The target is a PRC-barrel domain-containing protein, or possibly one domain of it: MRNHMKTTFGQEILTRKVVDAAGDLLGHLADFSVDMDTGDIVAILVVTESGLDPNELPWPTTDGLLAIPVEEVATIGSVIELSS

The starting binder is a 121-residue nanobody (VHH): QVQLVESGGGLVQAGGSLRLSCAASGYTYSIFVMGWFRQAPGKEREGVAAMSLSTGRTLYADSVKGRFTISRDKGKNTVYLQMDSLKPEDTATYYCAAALLSDGGRFLTQWGQGTQVTVSS

In silico complex, binder last:
Amino acid sequence: MRNHMKTTFGQEILTRKVVDAAGDLLGHLADFSVDMDTGDIVAILVVTESGLDPNELPWPTTDGLLAIPVEEVATIGSVIELSS
Amino acid sequence: QVQLVESGGGLVQAGGSLRLSCAASGYTYSIFVMGWFRQAPGKEREGVAAMSLSTGRTLYADSVKGRFTISRDKGKNTVYLQMDSLKPEDTATYYCAAALLSDGGRFLTQWGQGTQVTVSS
Repeated sequence: MRNHMKTTFGQEILTRKVVDAAGDLLGHLADFSVDMDTGDIVAILVVTESGLDPNELPWPTTDGLLAIPVEEVATIGSVIELSS
Repeated sequence: QVQLVESGGGLVQAGGSLRLSCAASGYTYSIFVMGWFRQAPGKEREGVAAMSLSTGRTLYADSVKGRFTISRDKGKNTVYLQMDSLKPEDTATYYCAAALLSDGGRFLTQWGQGTQVTVSS
């Protein structure tokens, strides 16, 4: 849901779906991890799709969220597409 | 382009308090995390506090836990750093930072100009 008149605020991206390179749904964006030394975003935190076991995916979890390194993100549009 | 404007720095006696603020403007970008970093002369820049603007989750450096509090204005892209029980070792230039998504679809970090905090004994 868009609730901003002229800007995109972080909550708008919050509901975007995350898909792998094959286009298969992994879940949706929930939050970010930041490096406290550099200030850079280092990972996206993803709520995994219902019925998908995060332990069978190649990425670790952080506080129950799938932590996907930012380097794995291929495109960010209406969906977030991973490169793998 | 996002602009970050810090304010609230100054000179304070040890044991005192200061409140820094950082206002983000130019909201053509998605800002996900805002935080505070500091750099004292001759030292590496270090992270102090960060807040997810999506979830409200906070993160603090061990050296400031229990003394510093990051917060935000509801409905605004403004964050604050409440600094209590200040010590001379807290003396530094404090920078606001915002982690965002650029027009080109890439993550980047925008920095403010910095505000000086000096804690005298």

The site is built mostly from strands and loops. Its hydrophobic surface includes target Phe32, Val34, Ile41, Ile44, Val70 and Ile76, while target Asp31 and Asp40 offer polar partners. All three of the binder's complementarity-determining regions (CDRs) reach the target, and framework residues meet the loop around target Met36. Both chains have a Phe32, so watch which one is meant. Numbering runs sequentially along each chain rather than following an antibody scheme.

Every structure and outcome here is a computational prediction, and none comes from an assay. Each mutant is made from, and compared with, the best design so far, called the current lead.

## Mutant 1: position 55

Introduced into this binder, p.Thr55Arg is a predicted setback for binding. In CDR2, Thr55 rests against target Asp31 and hydrogen-bonds to it. Arginine might seem a natural partner for aspartate, but the mutant has no reliable modelled pose. Binder Arg57 already forms a salt bridge with Asp31, so a second long, positive side chain may just crowd the spot.

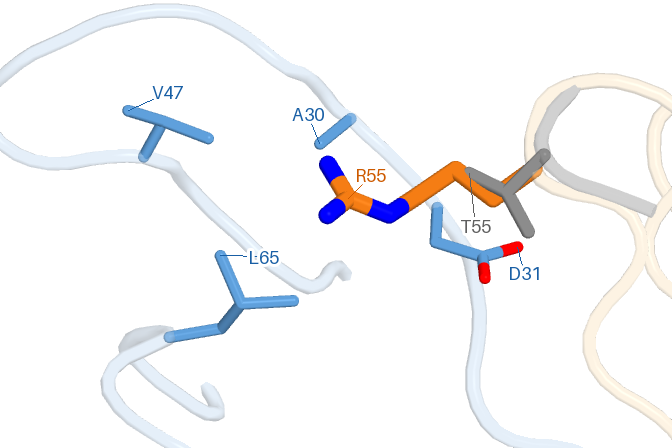
The p.Thr55Arg edit near target Ala30 and Asp31, with the old side chain gray, the new one orange and target residues blue. Dashes in these pictures mark polar contacts in a single prediction; a bond that most other predictions lack is treated as absent in the text.

## Mutant 2: position 107

If we introduce p.Phe107Tyr, what we expect to see is looser binding. Phe107, in CDR3, sits among target Phe32, Ile41, Ile44, Val70 and Ile76. Tyrosine adds only a hydroxyl, yet the binder can no longer be placed with confidence. Burying a polar group without a partner is costly, which may be the trouble in this greasy patch.

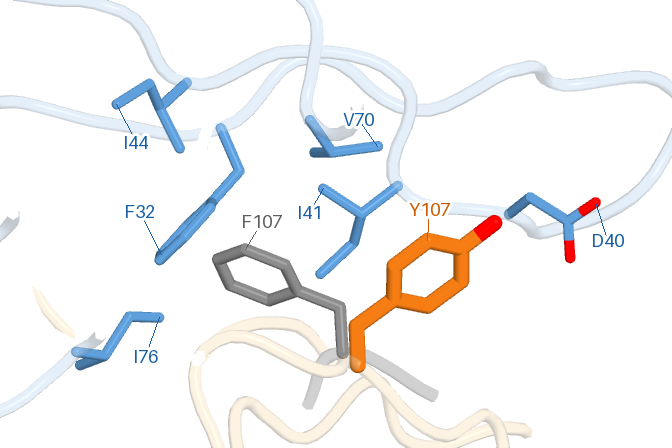
The p.Phe107Tyr edit with target Phe32, Ile41, Ile44, Val70 and Ile76.

## Mutant 3: position 32

Per the model, p.Phe32Ser probably lowers affinity for the target. The binder's Phe32, in CDR1, lies against target Gly10, Ile13 and Phe32. With serine, no dependable pose emerges, so there are no new contacts to inspect. The lost packing could matter, but this mutant alone cannot show that a ring is required.

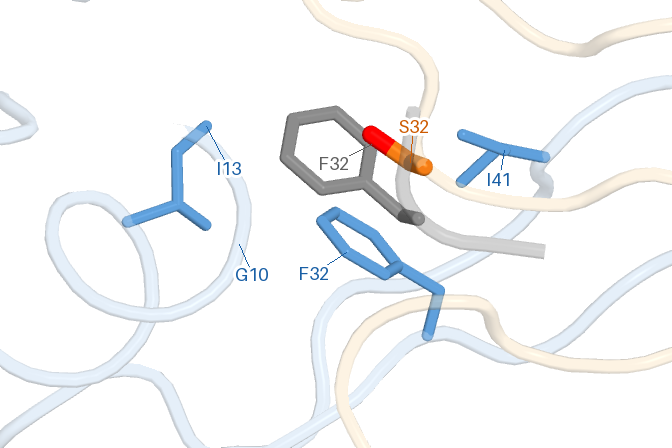
The p.Phe32Ser edit with target Gly10, Ile13, Phe32 and Ile41.

## Mutant 4: position 54

With p.Ser54Leu, the modelled complex seems more tightly bound. Ser54, in CDR2, touches target Leu14; leucine keeps that contact and also reaches target Phe32. The binder repositions, giving up the hydrogen bonds from its Ile31 and Arg57 to the backbone of target Gly10 and Phe32, respectively. The added hydrophobic packing apparently outweighs these losses, and the mutant becomes the current lead.

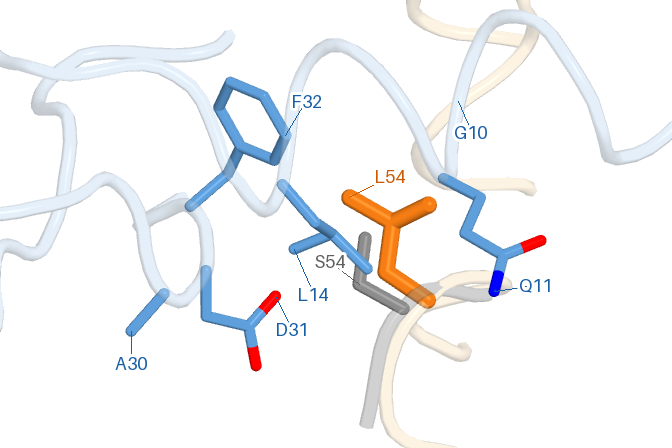
The p.Ser54Leu edit with target Leu14, Ala30, Asp31 and Phe32.

## Mutant 5: position 32

Introduced into the current lead, p.Phe32Asp is a neutral change for predicted binding. Binder Phe32 now meets target Ile13, Phe32 and Ile41, whereas aspartate touches only target Phe32. The pose adjusts, bringing binder Val33 against that same ring and taking binder Leu54 off target Leu14. The contacts do not explain why aspartate is tolerated when serine, in the earlier background, is not. The edit is not kept.

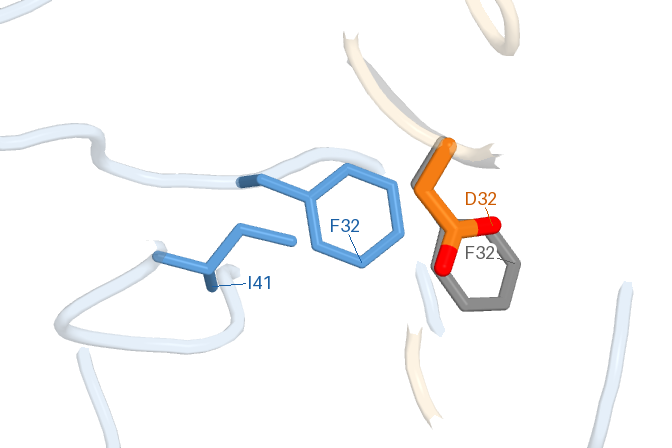
The p.Phe32Asp edit with target Phe32 and Ile41, the old binder laid onto the new pose.

## Mutant 6: position 109

If we introduce p.Thr109Arg, what the model shows is looser binding. Thr109, in CDR3, nestles against target Gly39 and hydrogen-bonds to both its backbone and target Asp40. Arginine still touches Gly39, makes a salt bridge with Asp40 and bonds to the backbone of target Thr38 instead. Meanwhile, binder Phe107 loses target Ile44. A new salt bridge need not be a gain: the short threonine probably fits this turn better.

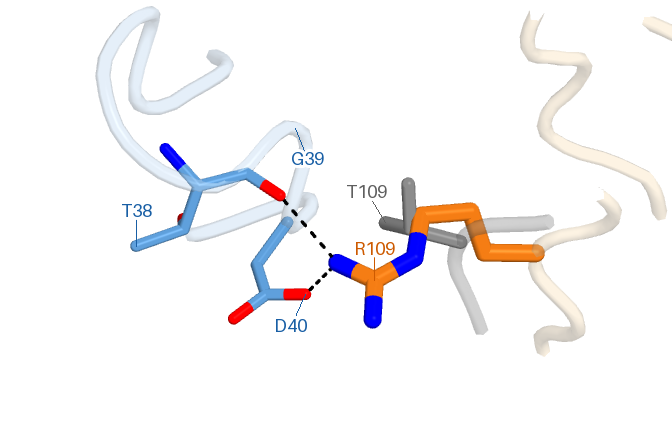
The p.Thr109Arg edit with target Thr38, Gly39 and Asp40.

## Mutant 7: position 109

Per the model, p.Thr109Gln probably lowers affinity for the target. Glutamine could in principle replace threonine's hydrogen bonds to target Gly39 and Asp40, but the prediction settles on no trustworthy pose. Since charged and neutral replacements both fare worse, their length and flexibility are the likelier problem. Thr109 stays.

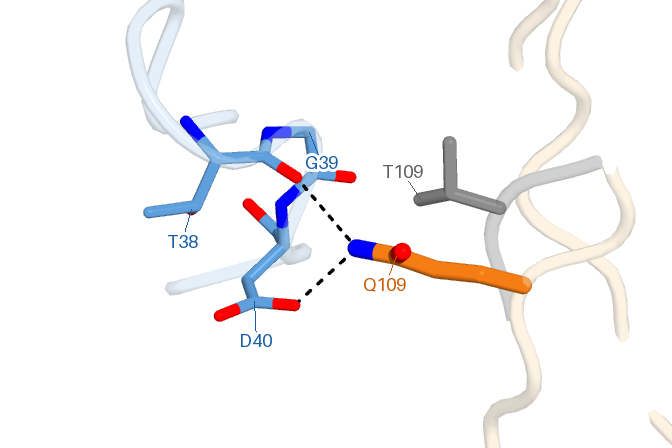
The p.Thr109Gln edit beside target Thr38, Gly39 and Asp40.

## Mutant 8: position 99

With p.Ala99Met, the predicted complex seems more tightly bound. Ala99, in CDR3, reaches only target Ile41, while methionine extends to target Val34 and Gly39 as well. As the binder resettles, its Val33 gains target Phe32 and its Trp111 gains target Gly39, though its Phe37 leaves target Thr38. The flexible, nonpolar chain seems to fill space that alanine leaves empty. Met99 joins Leu54 in the current lead.

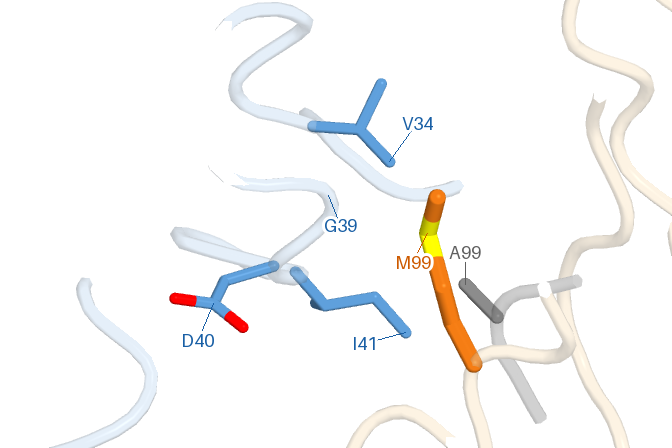
The p.Ala99Met edit with target Val34, Gly39, Asp40 and Ile41.

## Mutant 9: position 59

Introduced into this binder, p.Leu59Phe is a major setback for predicted binding. Leu59, in CDR2, only grazes target Val34 and Met36. Phenylalanine engages target Asn3, Met5 and Met36, but the pose moves: binder Phe32 loses target Ile41, and binder Val33 loses target Phe32 and Val34. The ring appears to gain peripheral contacts at the expense of central ones.

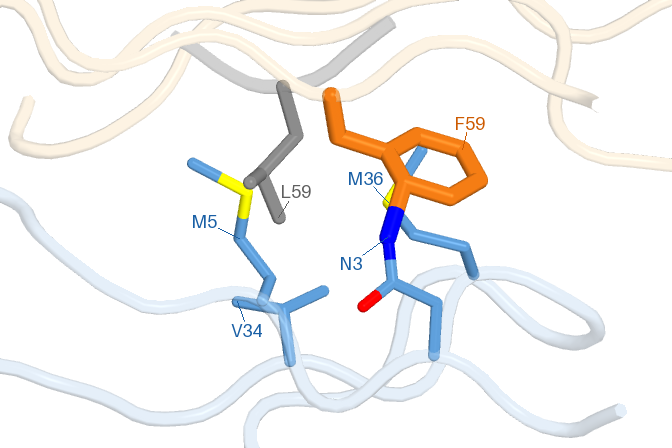
The p.Leu59Phe edit with target Asn3, Met5, Val34 and Met36.

## Mutant 10: position 101

If we introduce p.Leu101Ala, what we expect to see is tighter binding. Leu101, in CDR3, leans on target Ile76, and alanine holds that contact with only a methyl group. The binder shifts, and its Ser30 gains a hydrogen bond to target Arg16. Removing bulk may let the surfaces seat more comfortably. The current lead now carries Leu54, Met99 and Ala101.

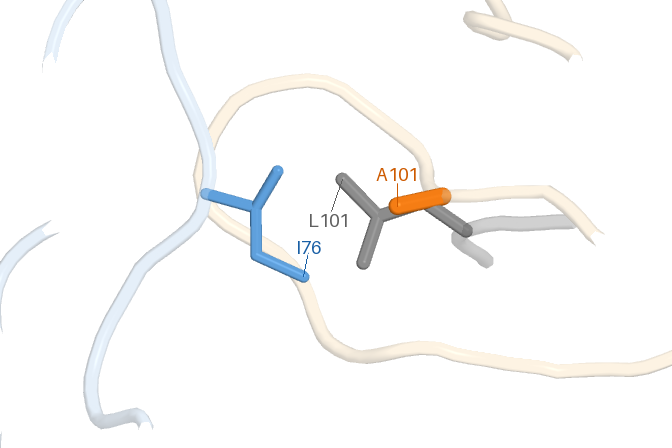
The p.Leu101Ala edit next to target Ile76.

## Mutant 11: position 32

Per the model, p.Phe32Val probably weakens affinity for the target. In the current lead, binder Phe32 spans target Phe32, Ile41 and Ile76; valine reaches only the first. In the altered pose, binder Asp103 gains a backbone hydrogen bond with target Ile76, but binder Ser30, Ala101 and Phe107 lose target Arg16, Ile76 and Ile44, respectively. Those wider losses may matter more than size alone, since the small aspartate is tolerated in an earlier lead.

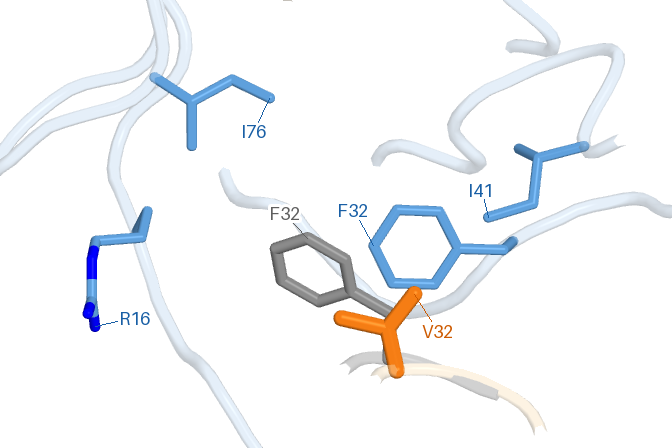
The p.Phe32Val edit with target Arg16, Phe32, Ile41 and Ile76.

## Mutant 12: position 102

With p.Ser102Asp, the modelled complex seems just as tightly bound. Neither serine nor aspartate makes a lasting target contact from this CDR3 position, which plausibly explains the indifference to charge. Binder Phe107 slips off target Ile44 without an evident penalty. The current lead is unchanged.

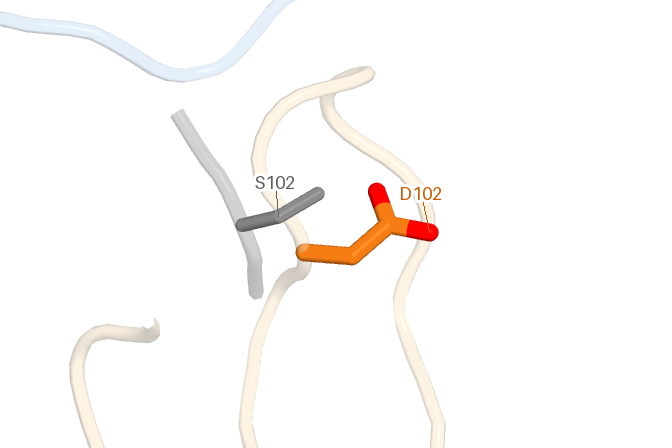
The p.Ser102Asp edit, with no target residue close enough to be drawn.

## Mutant 13: position 54

Introduced into the current lead, p.Leu54Phe is a predicted setback for binding. By now, binder Leu54 lies against target Thr15, Leu29, Ala30 and Phe32. Phenylalanine touches the same residues, while the hydrogen bond from binder Ser30 to target Arg16 disappears. Leucine does better than both serine and phenylalanine, suggesting that this spot suits a nonpolar side chain of moderate size.

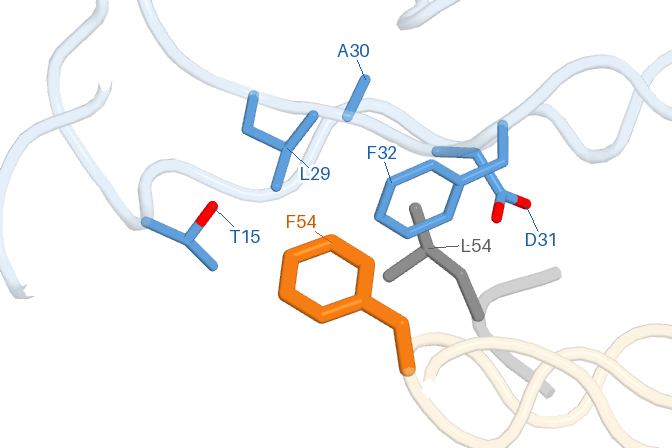
The p.Leu54Phe edit with target Thr15, Leu29, Ala30 and Phe32.

## Mutant 14: position 107

If we introduce p.Phe107His, what the model predicts is much looser binding. Binder Phe107 covers target Ile41, Ile44, Val70 and Ile76, and the histidine mutant yields no convincing pose. Like tyrosine, histidine keeps a ring but brings polar atoms to a nonpolar surface, so aromaticity alone does not seem sufficient.

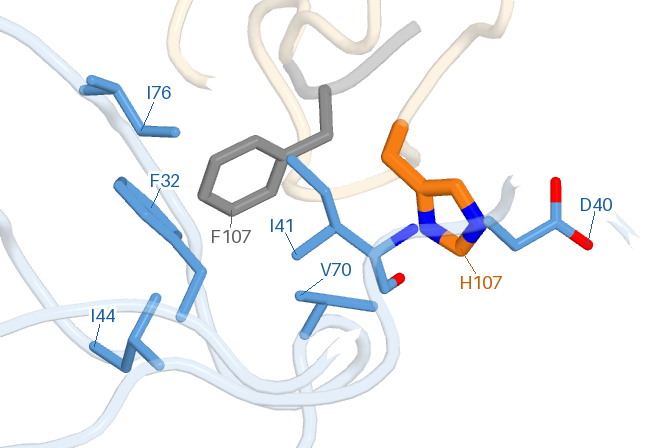
The p.Phe107His edit with target Ile41, Ile44, Val70 and Ile76.

## Mutant 15: position 52

Per the model, p.Ser52Trp probably lowers affinity for the target by a wide margin. Ser52, in CDR2, hydrogen-bonds to target Asp31. Tryptophan also bonds to Asp31 and adds contact with target Val34, but the binder is displaced. Although its Leu54 regains target Leu14, its Val33 loses target Phe32 and Val34, and its Ser30 loses target Arg16. The bulky indole likely takes room that neighboring contacts need.

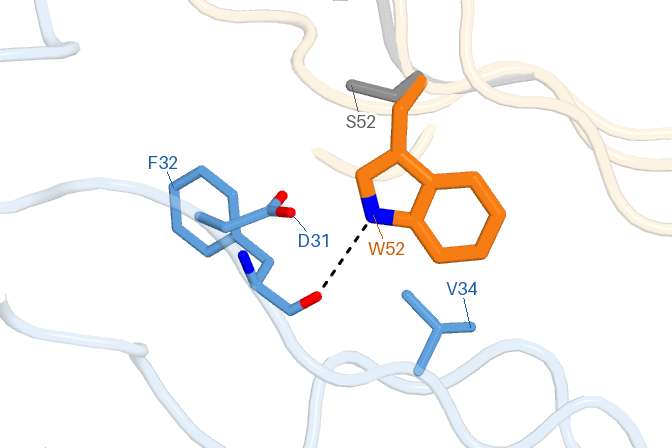
The p.Ser52Trp edit with target Asp31, Phe32 and Val34, the old binder laid onto the new pose.

## Mutant 16: position 101

With p.Ala101Met, the predicted complex seems more loosely bound. Methionine, like alanine, touches just target Ile76, while binder Ser30 loses target Arg16 and binder Phe107 loses target Ile44. Alanine thus outperforms both leucine and methionine, which suggests there is little room here. The same substitution that helps at position 99 hurts two residues along.

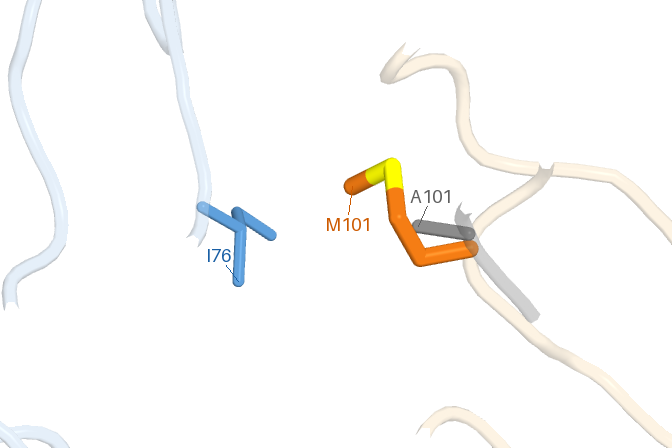
The p.Ala101Met edit next to target Ile76.

## Mutant 17: position 107

Introduced into this binder, p.Phe107Leu is a neutral change for computed binding. Leucine keeps phenylalanine's contacts with target Ile41, Val70 and Ile76, missing only Ile44. Set beside tyrosine and histidine, this suggests that being nonpolar matters more here than having a ring. With no clear gain, the current lead keeps Phe107.

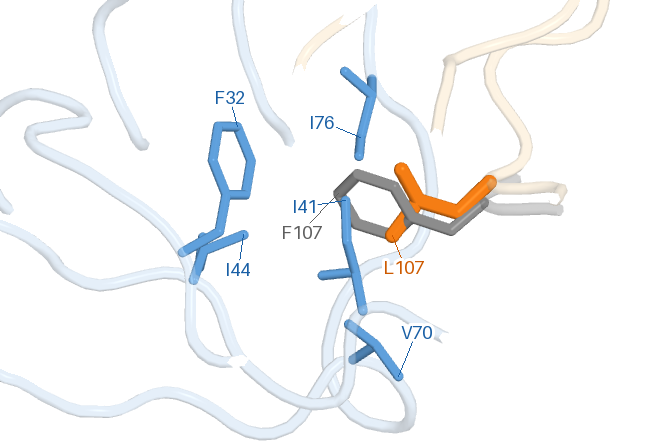
The p.Phe107Leu edit with target Ile41, Ile44, Val70 and Ile76.

## Mutant 18: position 52

If we introduce p.Ser52Gly, what we expect to see is looser binding. Glycine cannot make serine's hydrogen bond to target Asp31 and has no stable target contact. Binder Thr55 also lets go of Asp31, and binder Leu54 loses target Phe32. Serine seems to help hold CDR2 in place, supplying a hydroxyl without tryptophan's bulk.

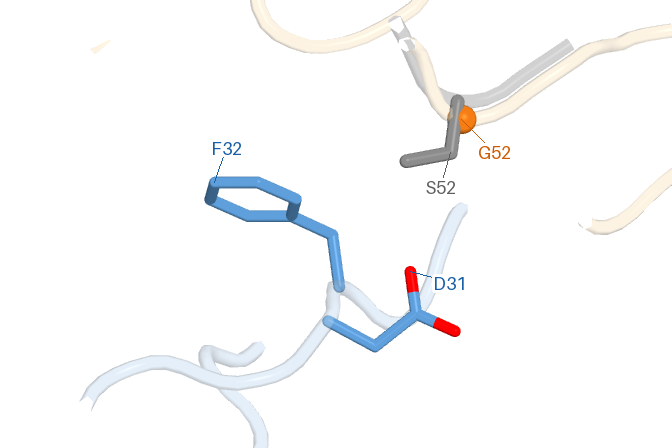
The p.Ser52Gly edit with target Asp31 and Phe32.

## The final design

The best design overall is mutant 10, which combines p.Ser54Leu, p.Ala99Met and p.Leu101Ala. It is predicted to bind far better than the starting nanobody, and its interface is modelled with confidence.

Its sequence is: QVQLVESGGGLVQAGGSLRLSCAASGYTYSIFVMGWFRQAPGKEREGVAAMSLLTGRTLYADSVKGRFTISRDKGKNTVYLQMDSLKPEDTATYYCAAMLASDGGRFLTQWGQGTQVTVSS

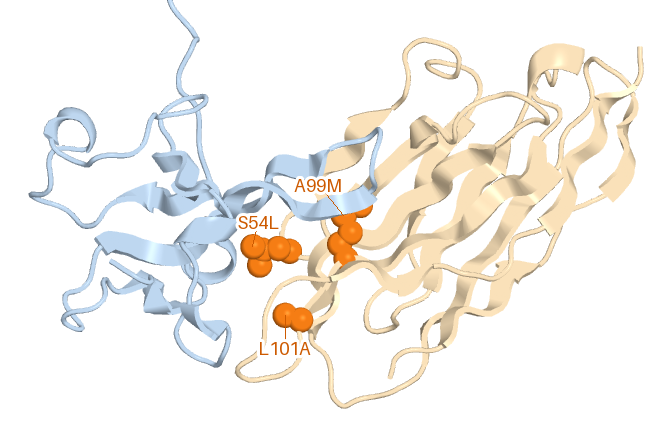
The whole final complex, with the target pale blue, the binder pale orange and the side chains that differ from the start as orange spheres.

## What this target wants

The predictions favor nonpolar side chains sized to their places: leucine at binder position 54 against target Leu29, Ala30 and Phe32, methionine at 99 across target Val34, Gly39 and Ile41, and a small alanine at 101 beside target Ile76. Position 107 takes phenylalanine or leucine over target Ile41, Val70 and Ile76. Phenylalanine remains a sound choice at binder position 32, though aspartate's neutral result leaves the rule there uncertain.

At the target's aspartates, the predictions favor short hydroxyl side chains: binder Ser52 and Thr55 for Asp31, alongside the existing Arg57 salt bridge, and binder Thr109 for Asp40 and the Gly39 backbone. Binder Phe37, Gly47 and Ala50 hold target Met36, but are not varied here.

The predictions argue against polar rings at binder position 107, long side chains at 55, 101 and 109, aromatic bulk at 52, 54 and 59, glycine at 52, and serine or valine at 32. They also favor preserving binder Val33's packing on target Phe32 and Val34, and binder Ser30's bond to target Arg16, since a new contact that displaces these tends to accompany weaker modelled binding.